An exposed β-strand poses a mixed chemical problem: its backbone amides and carbonyls need hydrogen-bond partners in register, while the greasy side chains beside them need cover. The target here, a right-handed beta helix domain-containing protein from Bacillota, offered such a strand near the C-terminus of the sequence used. All structures and binding effects described here were computed, and none was measured in a laboratory.

Target sequence: MAVINVTPQMDITALIASNNVNEGDILLLEEGIYFQAVNVSKNYIRIIAKGPGVILYGKGTLSAAFTLSDVTGVAIEGIKIRHYSNNGILIESGSGNRIIDNKINNMISDGIAVVSSSGNLVWKK

Starting binder: MNRYPILLANFFDGTIIELLSSDDDSDEPDAELFISINKGPPRKISRAEFKRLEKEIVAEFPD

Backbone model:
């Protein structure tokens, strides 16, 4: 298990997919505004806000802040998610994922989409 | 009609239960609170029932 510090300038999707991130690793997001649509491509990755000032911002053009496709055991915690065009969180064919203590300001029930999935919890707390 | 998801629990049998609020802060005194099952029509529930369900549902998903 490694703790990897992440800044707003780092491409999180690419980082997760790289050989520098292994299952069980923690991505610790430094405060700042992330203009990204993050695809989580590995199981058992934990994405945790280092402080209250971690914001993912879609500018009304990016589709979803986090997309979890065919992944298990992913955790996403403490992140503010704003202004994505479709979803704050999308889980497709995912299981055992925990999305906790996030603020999603997409304002509509479709801010969280769960498709063909089981055993997932999304809880604003 | 603004309804903000406070909790979405996707159980292992595929069932989805959502707890929803008319305010993005469900603790606002004026917030109306709702439950939806499998994306069905939301049903208004009391604050006491909402808090009880939230606790009970989350307990089904251990760390």
């Amino acid at each position: 298990m490694a703790v990897i510090n992440v800044t707003p300038q780092m491409d999180i999707t690419a980082l997760i997919a790289s050989n520098n991130v292994n299952e069980g690793d923690i991505l610790l997001l430094e405060e700042g505004i992330y203009f990204q649509a993050v695809n989580v491509s590995k199981n058992y990755i934990r994405i945790i806000a280092k402080g209250p000032g971690v914001i993912l911002y879609g500018k009304g053009t990016l589709s979803a802040a986090f997309t979890l496709s065919d992944v298990t055991g992913v955790a996403i915690e403490g992140i503010k998610i704003r202004h994505y065009s479709n979803n704050g969180i999308l889980i497709e064919s995912g299981s055992g994922n925990r999305i906790i203590d996030n603020k999603i300001n997409n304002m509509i029930s479709d801010g969280i989409a769960v498709v063909s999935s089981s055993g997932n919890l999304v809880w604003k707390k | 009609m603004n309804r903000y998801p406070i909790l979405l629990a996707n159980f292992f049998d595929g069932t989805i239960i959502e707890l929803l609020s008319s305010d993005d802060d469900s603790d606002e005194p004026d917030a109306e609170l709702f439950i939806s099952i499998n994306k069905g029509p939301p049903r208004k529930i009391s604050r006491a029932e909402f808090k009880r369900l939230e606790k009970e549902i989350v307990a089904e998903f251990p760390d």

The binder had 63 residues, so positions up to 63 below are the binder's, and those from 98 upward are the target's. In the starting model, the binder's first strand paired with the target's, making backbone hydrogen bonds from I6 to K124, L8 to V122, N10 to G119 and N120, and F11 to G119. Helix residues E54 and V58 lay against W123, and the tail reached R98. A script chose the swaps, and each mutant was compared with the current lead, initially the starting binder.

The first mutant, A9G with F12L, ranked about level with the lead and was not kept. A9, in the pairing strand, had only grazed N120 and L121, so glycine gave up little. In the following loop, F12 had rested on G119, whereas leucine just brushed S118 and G119. Elsewhere, L7 left L121, I16 met V114, and K39 bonded to the I112 backbone.

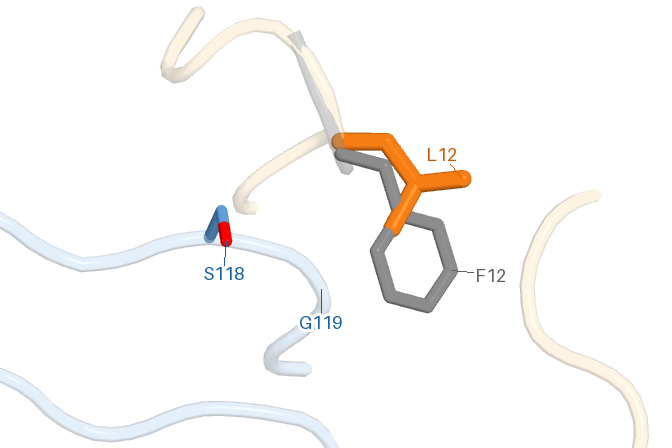
F12L beside target S118 and G119, with the old side chain gray, the new one orange and target residues blue. The close-ups each come from a single predicted structure, whose polar contacts are dashed; the text goes by what most predictions agree on, which may be fewer bonds.

E54I, F61W and P62W together were predicted to bind far more weakly. Isoleucine still touched W123 but could not replace the glutamate's hydrogen bond. In the tail, W61 kept the phenylalanine's contacts and leaned on R98, W62 spread over I100, L121 and W123, and the D63 salt bridge to R98 disappeared. The extra aromatic surface apparently did not offset the costs.

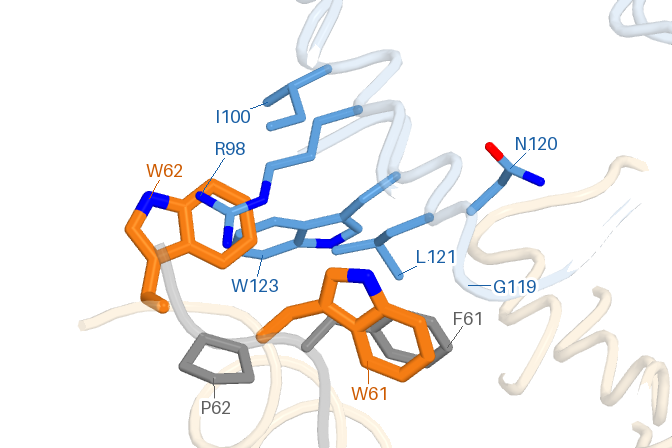
F61W and P62W with target R98, I100, L121 and W123.

Combining R3M with F11L left predicted affinity essentially unchanged. Neither residue at loop position 3 held a steady contact. Position 11 bonded to G119 through its backbone, which leucine did equally well, suggesting that the ring was dispensable.

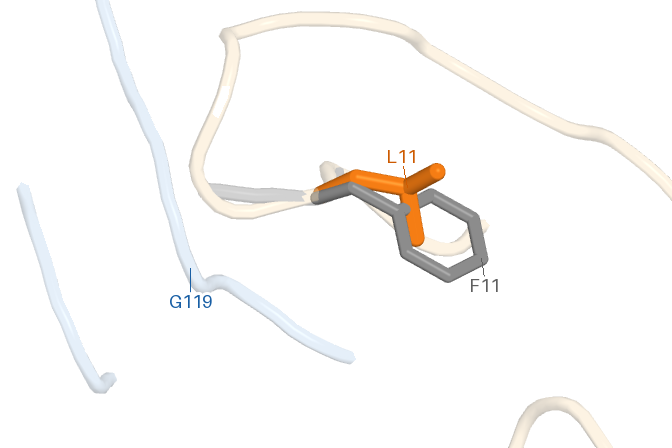
F11L next to target G119.

The strand swaps I6E, L7K and L8A were computed to be strongly unfavorable, and no reliable complex emerged. Besides the backbone pairing here, L7 had covered L121 and W123, and L8 had covered I112 and V114. Adding charges and shortening a leucine probably stripped away the nonpolar shelter for that pairing.

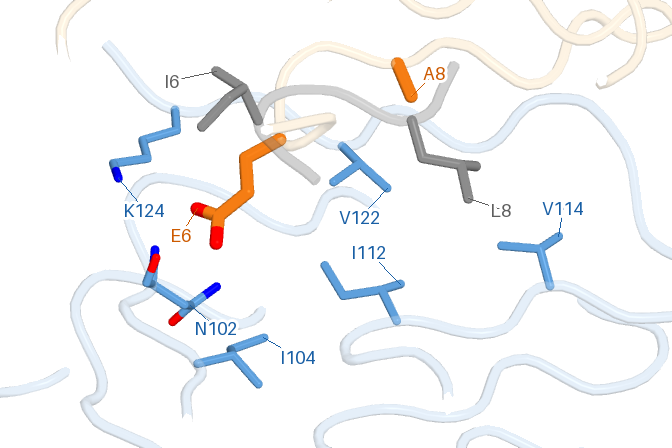
I6E and L8A near target I112, V114, V122 and K124.

A mutant carrying Y4F, F11L and F61Y ranked much like the lead. At the start of the strand, F4 lost the tyrosine's contact with M107, while L11 again preserved the backbone bond. Y61 reproduced the phenylalanine's packing on G119, N120 and L121 and its backbone bond to R98, so there seemed to be room for a hydroxyl.

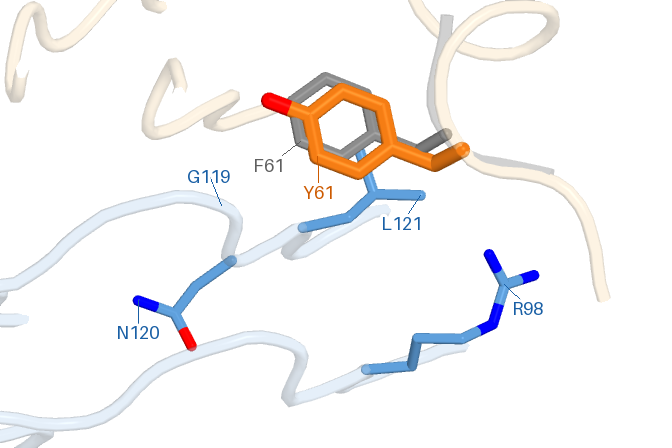
F61Y with target R98, G119, N120 and L121.

L8I, F61S and D63Q were expected to reduce affinity sharply. With no dependable pose, only the old contacts offered clues: the swaps reshaped the leucine over I112 and V114, removed the ring over G119 to L121, and neutralized the charge facing R98. Their shares of the loss could not be separated.

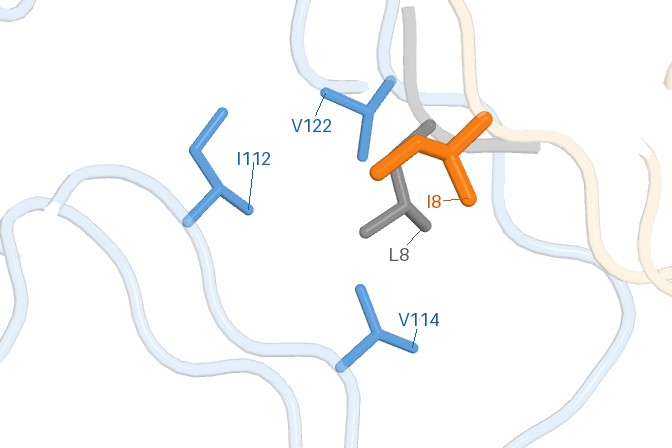
L8I beside target I112, V114 and V122.

Weaker binding was predicted for L7I, E54I and D63A. I7 retained W123 but lost L121, I54 gave up the hydrogen bond to W123, and A63 could not form the R98 salt bridge. This was another setback involving a nonpolar residue at 54, though again in company.

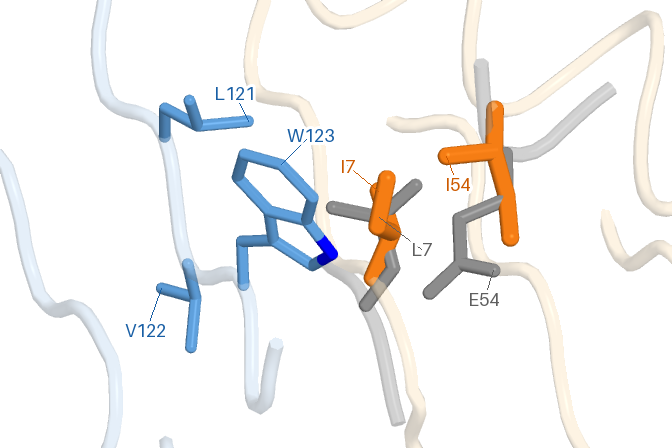
L7I and E54I with target L121, V122 and W123.

Y4R, F11V and E54Q made no appreciable difference to the ranking. R4 let go of M107, and V11 maintained the bond to G119. Glutamine both packed on W123 and hydrogen-bonded to it as glutamate had, implying that reach and polarity mattered more than charge at this helix position.

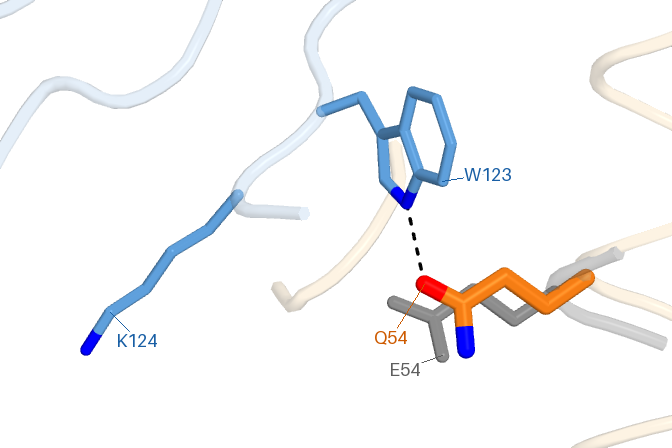
E54Q near target W123 and K124.

The combination of N2W, D24L and F61V ranked far worse, and its placement was uncertain. N2 had made no lasting contact, and loop residue D24 had bonded to K124 through its backbone. Valine was probably too small to replace the F61 ring, although new greasy side chains in the loops could also have been responsible.

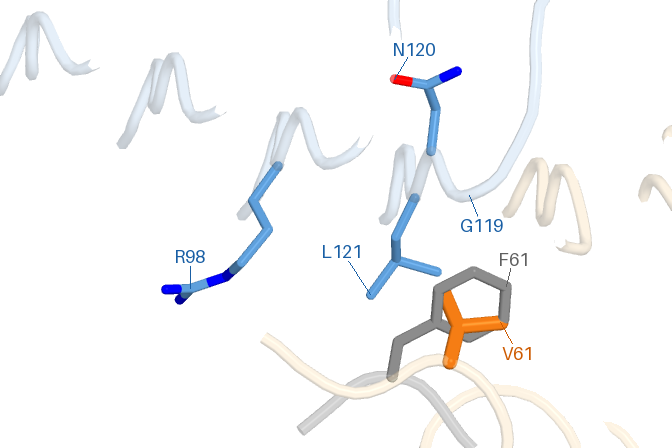
F61V with target R98, G119, N120 and L121.

P5L, F11L and E54Y were computed to be unfavorable. P5 had sat against I112, whereas L5 only skimmed I112, V122 and K124. Y54 abandoned W123 for the K124 backbone, and the tail shifted its hold on R98, losing the salt bridge. Since F11L had been tolerated before, suspicion fell on the other swaps.

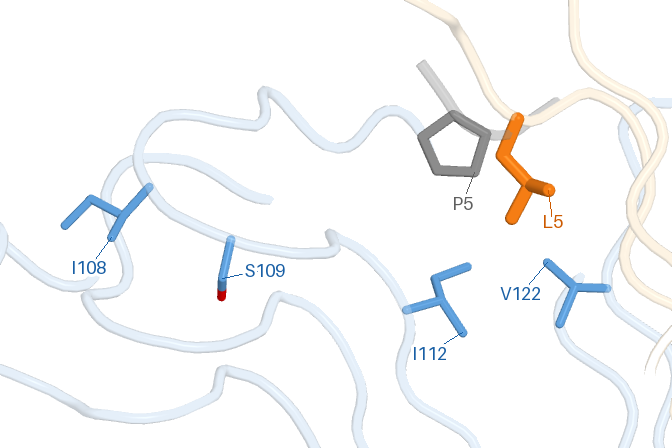
P5L near target I108, S109, I112 and V122.

With P5L, F12L and D63P, the binder was predicted to bind more tightly, and this mutant became the current lead. This time L5 settled against I112, a natural pairing of aliphatic side chains, and L8 picked up V122. L12 made only light contact with S118 and G119, and P63 surrendered the R98 salt bridge, showing that it was not essential. No single swap could be credited, but the result pointed to E54Y as the likelier trouble in the previous mutant.

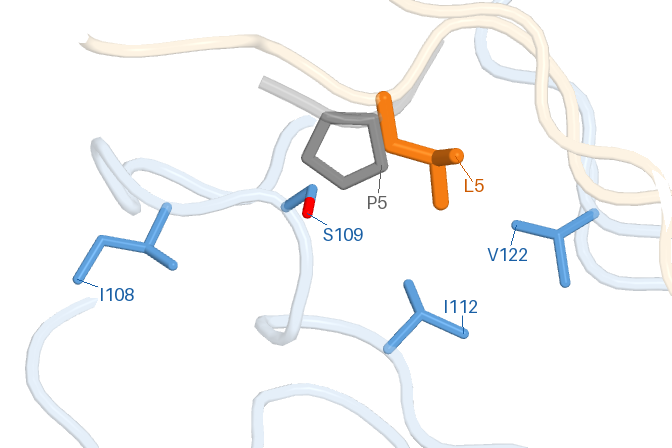
P5L alongside target I108, S109, I112 and V122.

On this new background, Y4W with E54D was expected to reduce affinity greatly. Y4 had only brushed N106 and M107, and tryptophan found no stable partner. The shorter aspartate still hydrogen-bonded to W123 but no longer packed against it. These modest changes did not explain so large a drop.

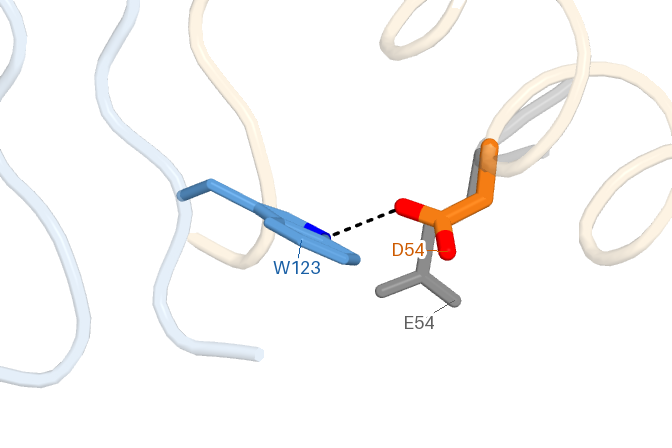
E54D beside target W123.

R3Y plus L8I ranked much worse and gave no trustworthy pose. R3 had been peripheral, grazing M107 to S109, while L8 had lain on V114 and V122 in the middle of the paired strand. L8I had now appeared in separate failures, suggesting that branching next to the backbone fitted poorly here.

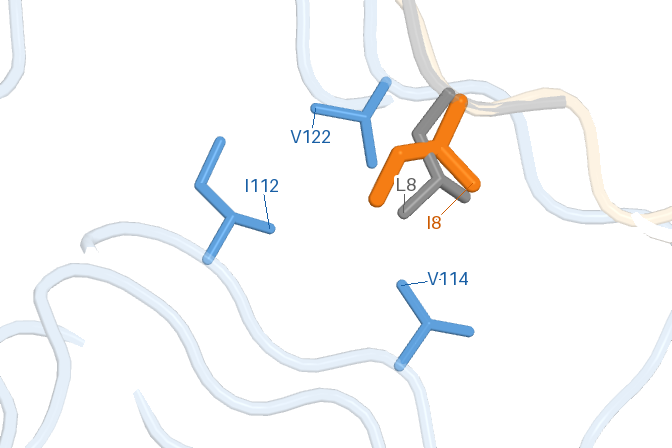
L8I with target I112, V114 and V122.

The F11H and F61Y mutant was predicted to bind more weakly. Both positions kept their contacts, so the interface gave no clear reason. Because Y61 had been tolerated on the earlier lead, the more polar histidine was the likelier cause.

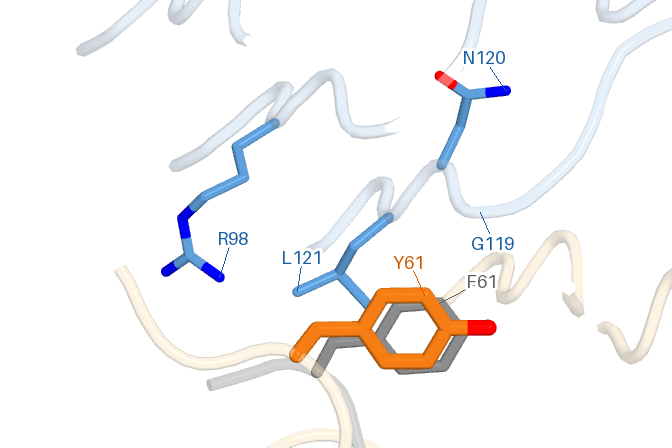
F61Y against target R98, G119, N120 and L121.

L8A paired with A9S was computed to be very unfavorable, leaving the binder without a well-defined position. A9 had contributed little direct contact, whereas alanine at 8 would have been too short to cover V114 and V122. Lost leucine packing was the simplest reading.

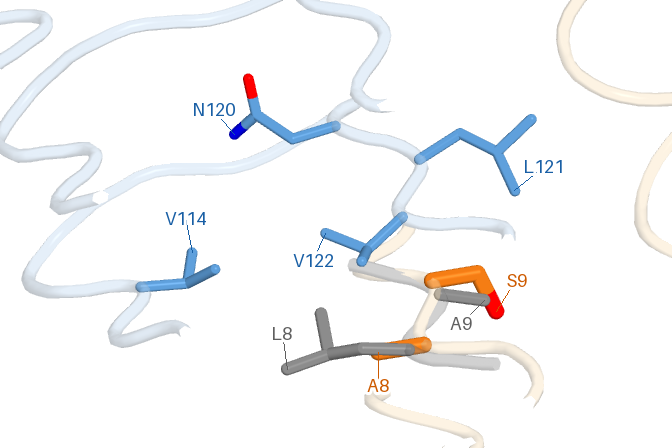
L8A and A9S near target V114, N120, L121 and V122.

Y4H together with A9G was expected to enhance affinity and became the current lead, retaining P5L, F12L and D63P. H4 had no persistent contact in place of the tyrosine's light ones, and G9 merely grazed N120. E54 kept its hydrogen bond to W123 but stopped packing on it. The contacts did not account for the gain, and neither swap was tested alone.

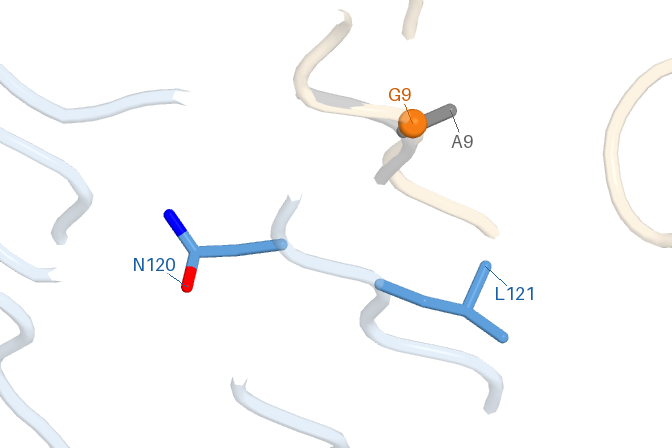
A9G next to target N120 and L121.

Much weaker binding was predicted for N10Q with V58M, for which no credible complex was found. N10 had nestled among V114, S117, S118 and N120, hydrogen-bonding to the serine backbones and to N120. Glutamine's extra methylene could have pushed the amide out of that network, though replacing the compact helix valine against W123 may also have hurt.

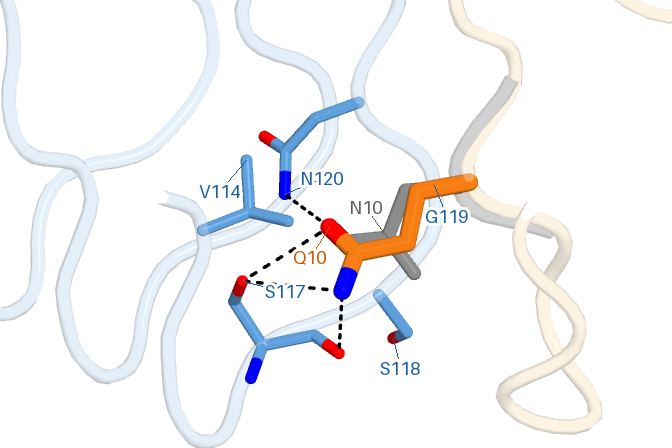
N10Q with target V114, S117, S118, G119 and N120.

The best design overall carried Y4H, P5L, A9G, F12L and D63P. It ranked far better than the start and had a confidently modelled interface, in which I16 also packed on V114 and D24 formed a salt bridge with K124.

Final binder: MNRHLILLGNFLDGTIIELLSSDDDSDEPDAELFISINKGPPRKISRAEFKRLEKEIVAEFPP

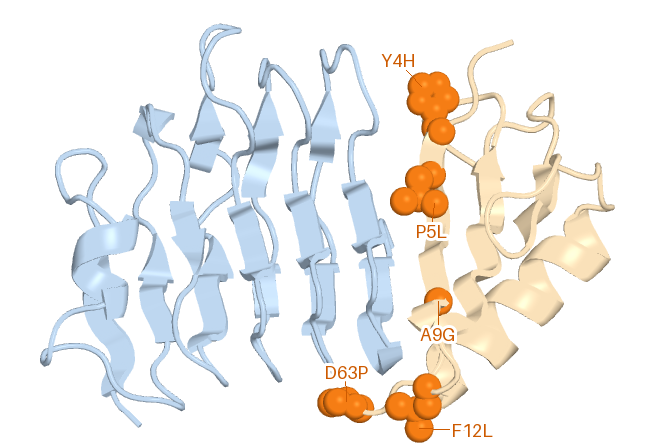
The final complex, with the target pale blue, the binder pale orange and side chains that differ from the start as orange spheres.

For this target, the predictions favored a binder strand paired along G119 to K124 through positions 6, 8, 10 and 11. Its preferred side chains were leucine at 8 over V114 and V122, asparagine at 10 among the serines and N120, and nonpolar residues at 5 and 7 against I112 and W123. Around the strand, they favored glutamate or glutamine at 54 to hydrogen-bond with W123, valine at 58 beside it, and a phenylalanine-sized ring at 61 over G119 to L121. Position 11 accepted several hydrophobic residues, and neither the M107 contact nor the R98 salt bridge was required. The changes to avoid, all inferred from combined swaps, were charges at 6 and 7, a shorter or β-branched residue at 8, a longer amide at 10, a nonpolar, aromatic or shortened residue at 54, a small residue at 61, and tryptophans crowded into the tail.